Engineer: A tyrosine on one of the target's helices sits amid the site, with a leucine and several basic residues nearby. What are we starting from?

The target, a transcriptional repressor from a Deltaproteobacteria bacterium: MKMKNVIKKKWTLQREVLFRLIKEEGHIDADELYRKAKLICPNIGLATVYRNLKLFKDLGLIKEVRFDEPHSHYEFLRGSEHHHFVCSKCGALIEFDASLLKSFKEKLEKKHGLKVEEMEVQVKGLCNSCREEKK

The starting minibinder, 63 residues long: MEEVRRRFPGYSERELRFLEFLRREVPEIYEDLSSPDYTEEERRWVVREMARHADYWKRRLLQ

Predicted structure:
Amino acid sequence: MKMKNVIKKKWTLQREVLFRLIKEEGHIDADELYRKAKLICPNIGLATVYRNLKLFKDLGLIKEVRFDEPHSHYEFLRGSEHHHFVCSKCGALIEFDASLLKSFKEKLEKKHGLKVEEMEVQVKGLCNSCREEKK
Amino acid sequence: MEEVRRRFPGYSERELRFLEFLRREVPEIYEDLSSPDYTEEERRWVVREMARHADYWKRRLLQ
């Protein structure tokens, strides 16, 4: 099975922190994200926070929700369409074929008598480039 | 303000005033926004979003 969509973006430590915070909160605004991120990465800049919000939005990982608040809120997008491989070394994000997950879902339902309503799969490992350089 | 207008052509007056605030008071953010690592689309979006709430960020960033 070929990977249908490979998006190679540098995945920094700061980017990982921001992503994890948004995922854990589910719903967060830019200032709260910035405040929480600074506790983990004291040198993170506000422009970096916004740049990553745009990246995550463009990748379909979050959506922007506008309120009459000081700034927009961002919502983590959950569901069966949120399946990613993340390189643990360089942070490359690779989307993989959802058809593989459909088969897995069907097997779970049949073998265990379950009804799966939502599935999120994140796979961590080494991308091809980092696997060849690990040594 | 003239340097900011020169470096950020095509930005609105609100955006330029906020960028001038950053240049004076929070130069590390200003220099980051000037980085060639941004695409122009990214830079414009970031500046626009921050400037939409300039009064909030001015207070917040000066403490």

Analyst: That tyrosine is target Y50, and the binder's fourth helix lays W45, V46, E49, M50 and W57 against it. Binder E41 and E42 form salt bridges with target K54 and R51, while the helix's far end reaches target D31 and the loop around P70. All the structures here are computed, and every outcome is judged from those models, with nothing measured.

Engineer: What does E25N+M50L do to the binder?

Analyst: It comes out ahead in the prediction and becomes the current lead. Position 25, in the second helix, has no stable target contact either way. Leucine at 50 covers target L46 and Y50 as methionine does, and binder Y56 gains a hydrogen bond to target H71. Neither substitution can be credited alone.

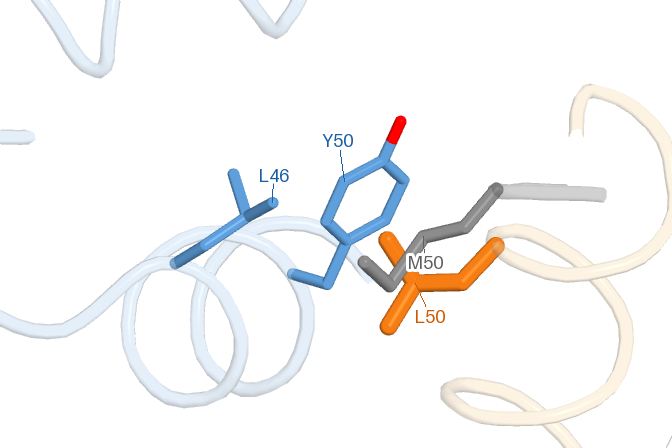
M50L beside target L46 and Y50, with the old side chain gray, the new one orange and the target's residues blue. The close-ups each come from a single predicted structure, whose polar contacts are dashed; the text goes by what most predictions agree on, which may be fewer bonds.

Engineer: And D37E+E41W on top of that?

Analyst: Predicted affinity is far lower. Loop position 37 keeps its backbone hydrogen bond to target R51, but tryptophan at 41 only grazes target K54, where glutamate makes a salt bridge. Losing that charge pair is a plausible cause.

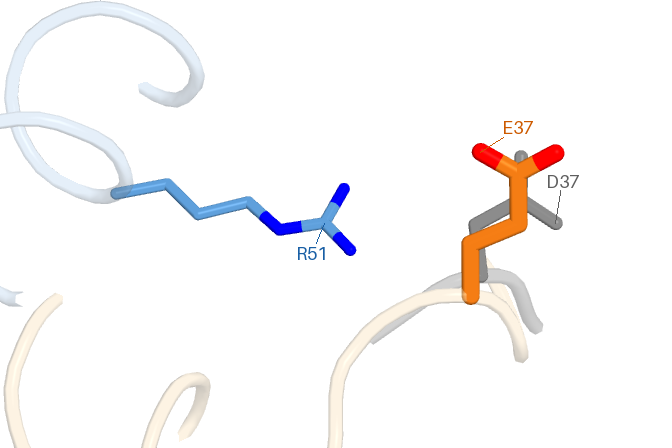
D37E with target R51.

Engineer: What about D37E+E42Q?

Analyst: This design falls far behind in the prediction. Neutral glutamine gives up the salt bridge from 42 to target R51, and E37 hardly reaches that arginine. Binder I29 and V46 also lose packing, suggesting a wider loosening, though either substitution could be responsible.

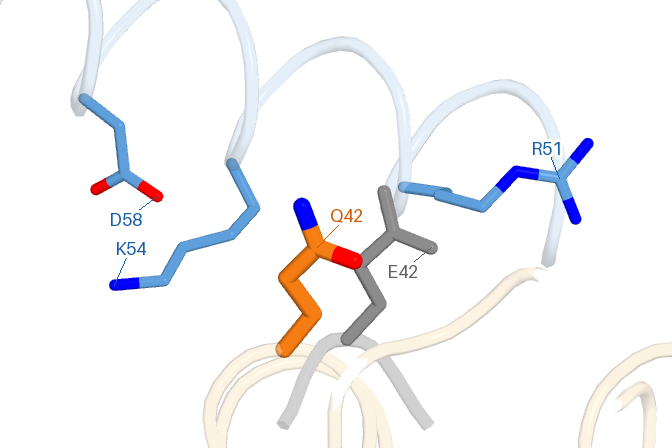
E42Q with target R51, K54 and D58.

Engineer: How does H53E fare, in the fourth helix?

Analyst: The predicted effect is positive, and this becomes the current lead. Histidine hydrogen-bonds to the backbone of target P70. Glutamate still rests against target P70 and H71, but bonds to H71 and the S72 backbone. Binder Y56 loses its hold on H71, while binder E49 and R52 gain salt bridges to target R66 and E69. A carboxylate, being a good hydrogen-bond acceptor, seems to suit this loop.

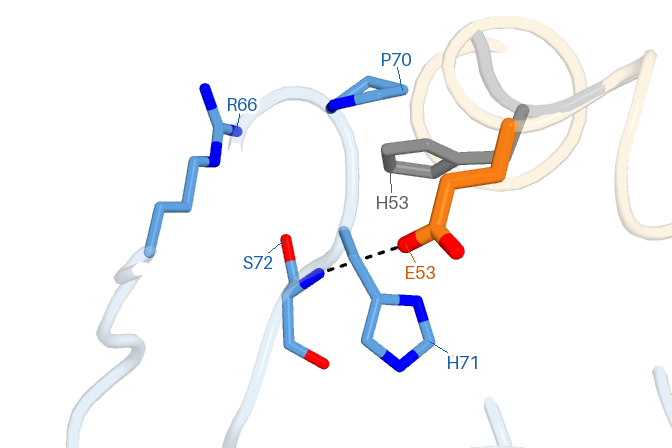
H53E with target R66, P70, H71 and S72.

Engineer: What happens with E41M+E53Y?

Analyst: The predicted effect is strongly negative. Methionine cannot form the salt bridge to target K54. Tyrosine hydrogen-bonds to target R66 and S72, but the bond to H71 goes, and binder R52 loses its salt bridges to target E64 and E69. New contacts around target A47 and T48 apparently fail to compensate.

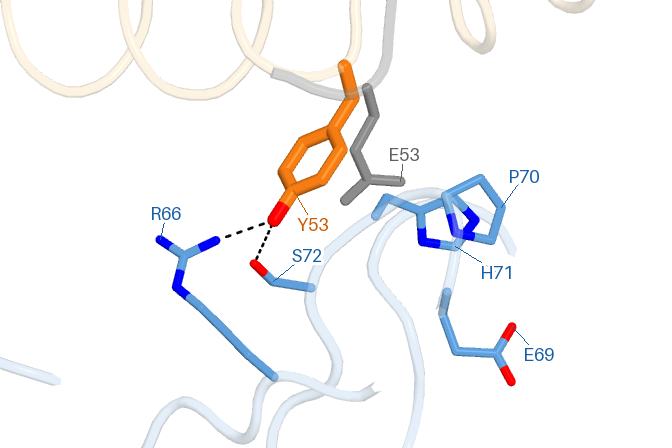
E53Y with target R66, E69, P70, H71 and S72.

Engineer: And I29L+L50I, which swaps two isomers?

Analyst: Predicted affinity is about the same, so the current lead stays. L29, in the third helix, touches target A47 as well as L46, while I50 keeps target Y50 but loses L46. This greasy patch seems to tolerate some reshuffling.

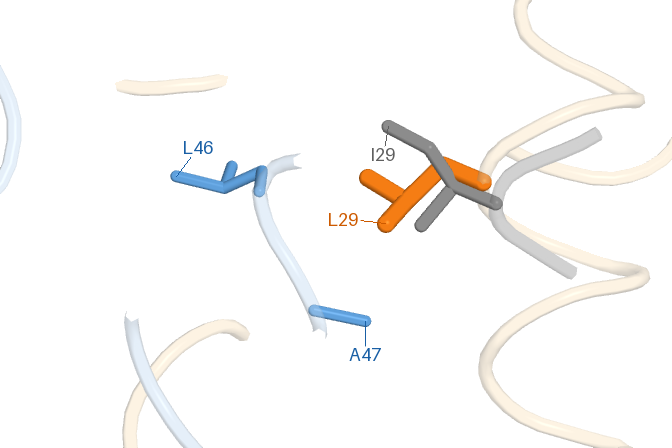
I29L with target L46 and A47.

Engineer: What comes of D32S+W57Y?

Analyst: It lands far behind in the prediction. Position 32, in the third helix, is marginal before and after. Tyrosine at 57 keeps tryptophan's packing on target D31, L46 and Y50, and the hydrogen bond to Y50, though binder L61 leaves target L46. The smaller ring may fill the space less well, but the contacts hardly explain so large a drop.

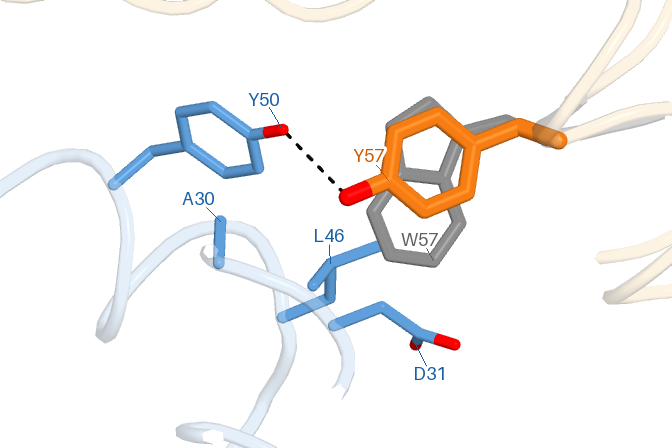
W57Y with target A30, D31, L46 and Y50.

Engineer: How about E53G+Y56P?

Analyst: Predicted affinity is much lower, and the model finds no reliable placement for the binder. The substitutions remove side chains that hydrogen-bond to the target's loop and D31. Glycine and proline also tend to destabilize helices, so the fourth helix itself may suffer.

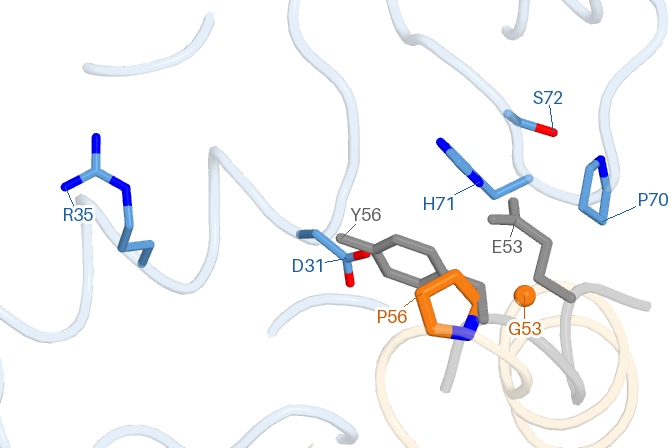
E53G+Y56P with target D31, R35, P70, H71 and S72.

Engineer: What does L33M+R60H give?

Analyst: A large negative effect is predicted. Methionine at 33 sits on target A47 as leucine does. Histidine at 60, shorter and mostly neutral, loses arginine's salt bridge to target D31, which may matter more than easing the repulsion from target R35. Binder D37 also loses its backbone bond to target R51.

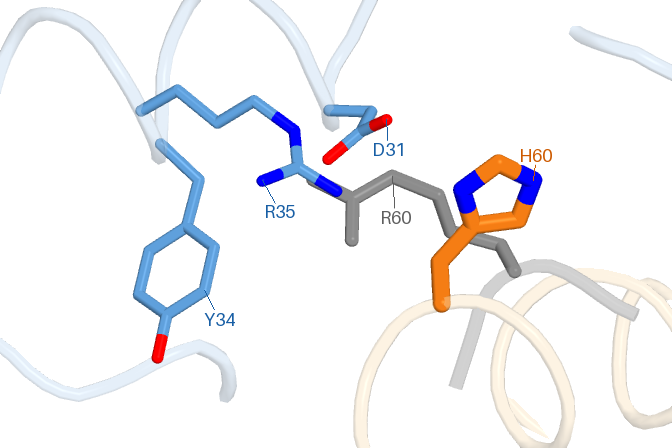
R60H with target D31, Y34 and R35.

Engineer: And D32W+Y56K?

Analyst: This pair trails far behind in the prediction, with no trustworthy binding arrangement. Tryptophan adds bulk where aspartate only skims target A47 and T48, and lysine removes the phenol that packs on and hydrogen-bonds to target D31. Either could disturb the fit.

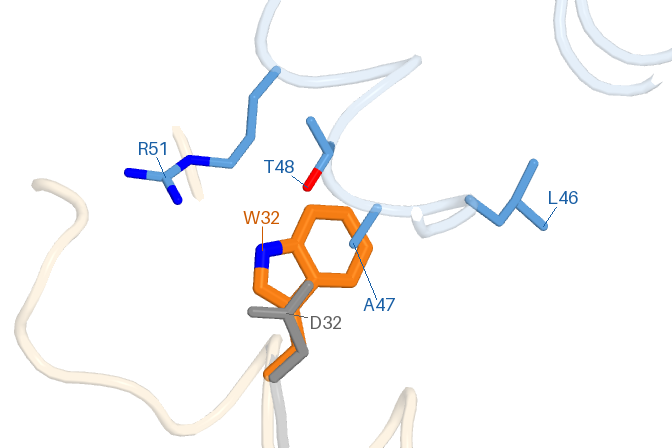
D32W, laid onto the earlier design's pose, with target L46, A47, T48 and R51.

Engineer: What does reversing a charge with E53K do?

Analyst: Predicted affinity drops sharply. Lysine still touches target P70 but loses the hydrogen bonds to H71 and S72, and binder R52 lets go of P70 too. This substitution stands alone, so it supports the inference that the loop favors an acceptor at 53 over a positive donor.

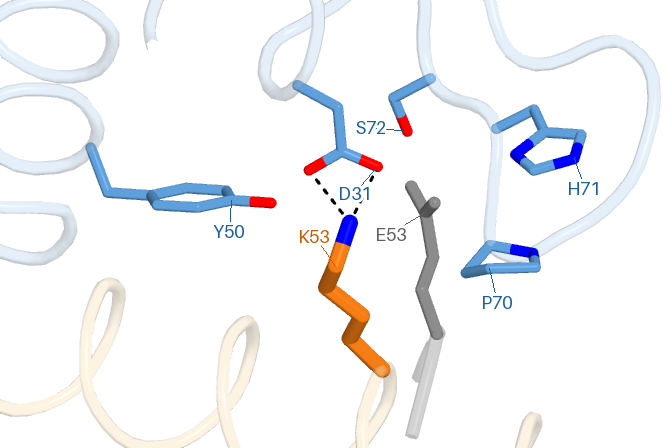
E53K with target D31, Y50, P70, H71 and S72.

Engineer: And E42N by itself?

Analyst: The predicted effect is heavily negative, and the binder's position becomes uncertain. Glutamate lies against target R51 and K54 and pairs with R51. Asparagine is both shorter and uncharged, so reach, charge or both probably matter in this basic patch.

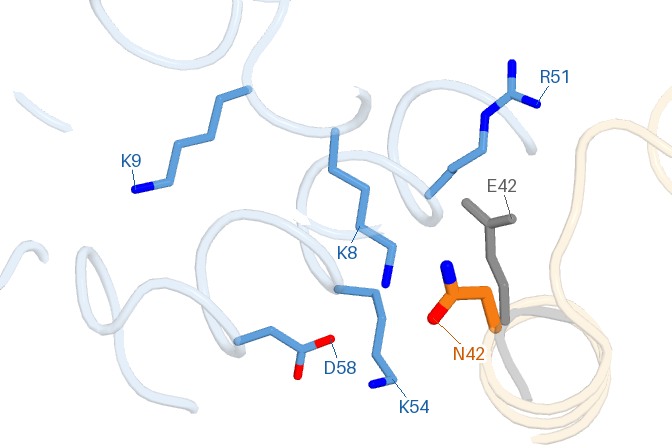
E42N with target K8, K9, R51, K54 and D58.

Engineer: Where does E41I+R52K come out?

Analyst: Behind in the prediction. Isoleucine forfeits the salt bridge to target K54. Arginine at 52 pairs with target E64 and E69 and hydrogen-bonds to S72 and the P70 backbone, whereas lysine holds no lasting contact. Arginine's branched head can serve several partners at once, which may be the difference, but the two losses cannot be separated.

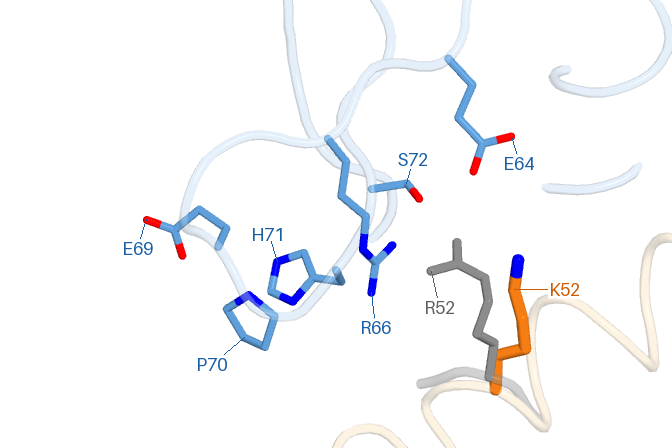
R52K with target E64, R66, E69, P70, H71 and S72.

Engineer: What about F21W+L50M?

Analyst: The prediction is essentially level, and the current lead is kept. Position 21, in the second helix, stays clear of the target with either ring. Methionine at 50 covers target L46 and Y50, just as leucine does.

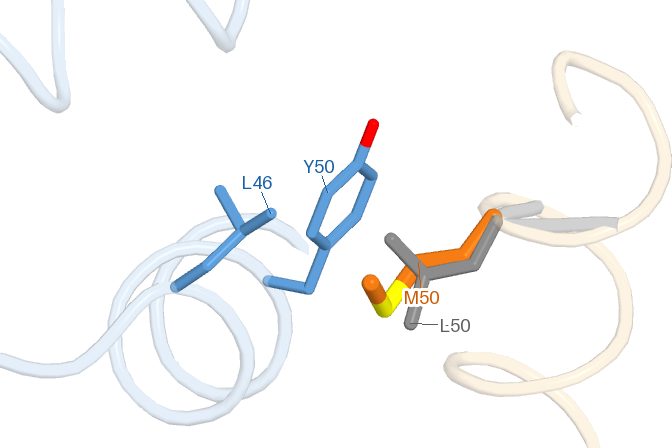
L50M with target L46 and Y50.

Engineer: How does E53R+R60P do?

Analyst: Far lower affinity is predicted. Arginine at 53 abandons the target's loop for a salt bridge with target D31 and packing on L46 and Y50. Proline at 60 makes no stable contact and may distort the helix end, and binder Y56 loses target D31. The new bridge apparently cannot replace all that.

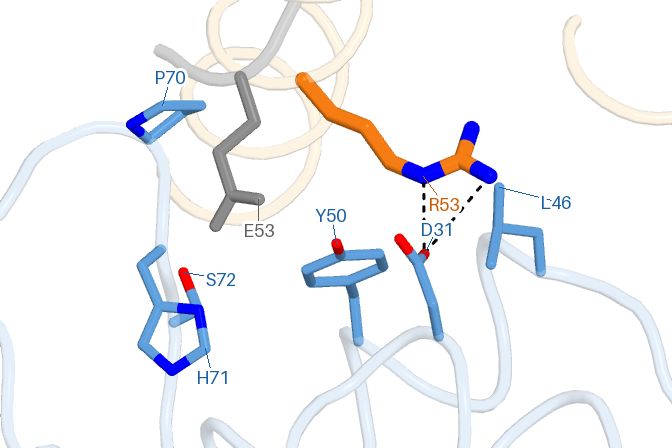
E53R with target D31, L46, Y50, P70, H71 and S72.

Engineer: And Y38M+L50M?

Analyst: It comes out ahead in the prediction and takes over as the current lead. Loop residue M38 leans on target R51 as tyrosine does, and position 50 keeps its partners. Binder W45, Y56 and W57 gain packing on target L53, H71 and A30, respectively, though binder R52 loses target E69 and binder L61 loses target L46. Since L50M is level alongside F21W, Y38M is the likelier contributor, but it is never tested alone.

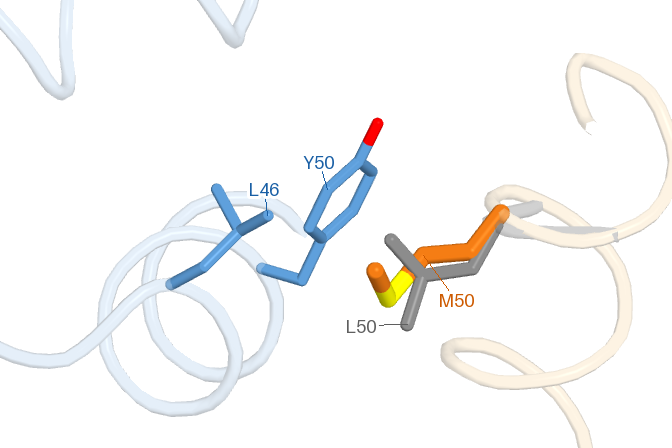
L50M against target L46 and Y50.

Engineer: What is the effect of E42D+E53Q?

Analyst: Strongly negative in the prediction. Aspartate keeps the charge but pairs with target K54 instead of R51, perhaps for lack of reach. Glutamine keeps the bond to the target's S72 backbone but loses the one to H71. Both substitutions look conservative, yet each drops a specific polar contact.

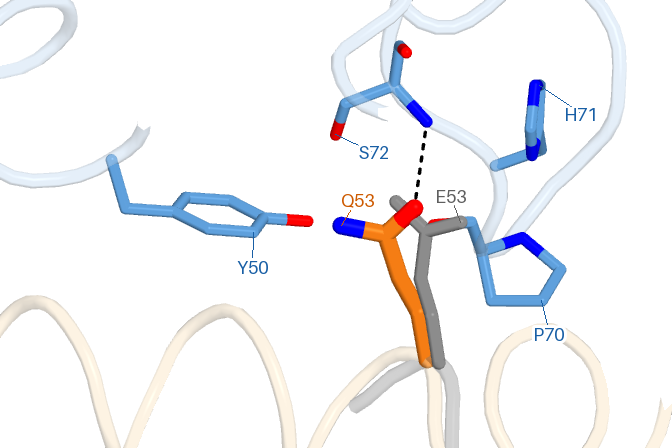
E53Q with target Y50, P70, H71 and S72.

Engineer: Which design is best overall?

Analyst: The one reached with Y38M+L50M. Its predicted affinity is far higher than the start's, and its interface is modelled with confidence. It carries E25N, Y38M and H53E, with position 50 back to methionine.

Its sequence: MEEVRRRFPGYSERELRFLEFLRRNVPEIYEDLSSPDMTEEERRWVVREMAREADYWKRRLLQ

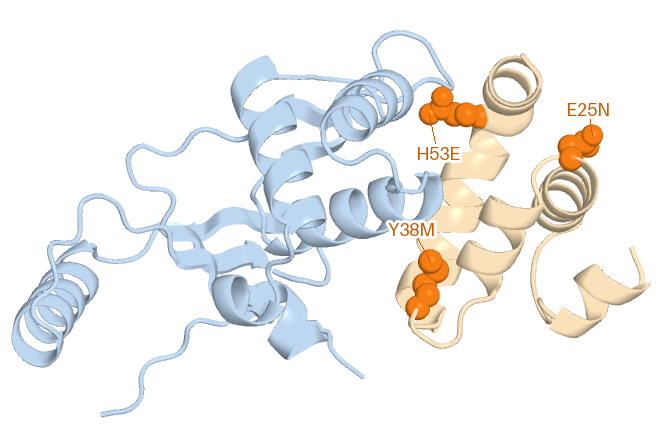
The whole final complex, with the target pale blue, the binder pale orange and the side chains that differ from the start as orange spheres.

Engineer: So what does this target want from a binder?

Analyst: The predictions favor a hydrophobic center with well-matched polar groups around it. Binder W45, V46, M50 and W57 surround target Y50, while binder I29 and L33 cover target L46 and A47. Position 50 accepts methionine or leucine, and methionine serves at 38 against target R51.

The clearest preferences, from single substitutions, are glutamate at binder 42 for target R51 and glutamate at binder 53 for target H71 and S72. Paired substitutions also argue, less firmly, for keeping binder E41 opposite target K54, binder R52 by target E64 and the loop, and binder Y56, W57 and R60 around target D31.

The predictions disfavor neutralizing or shortening those glutamates, putting a positive charge at 53, and placing glycine or proline in the fourth helix. Keeping only the charge or only the shape of a side chain may not preserve its partners.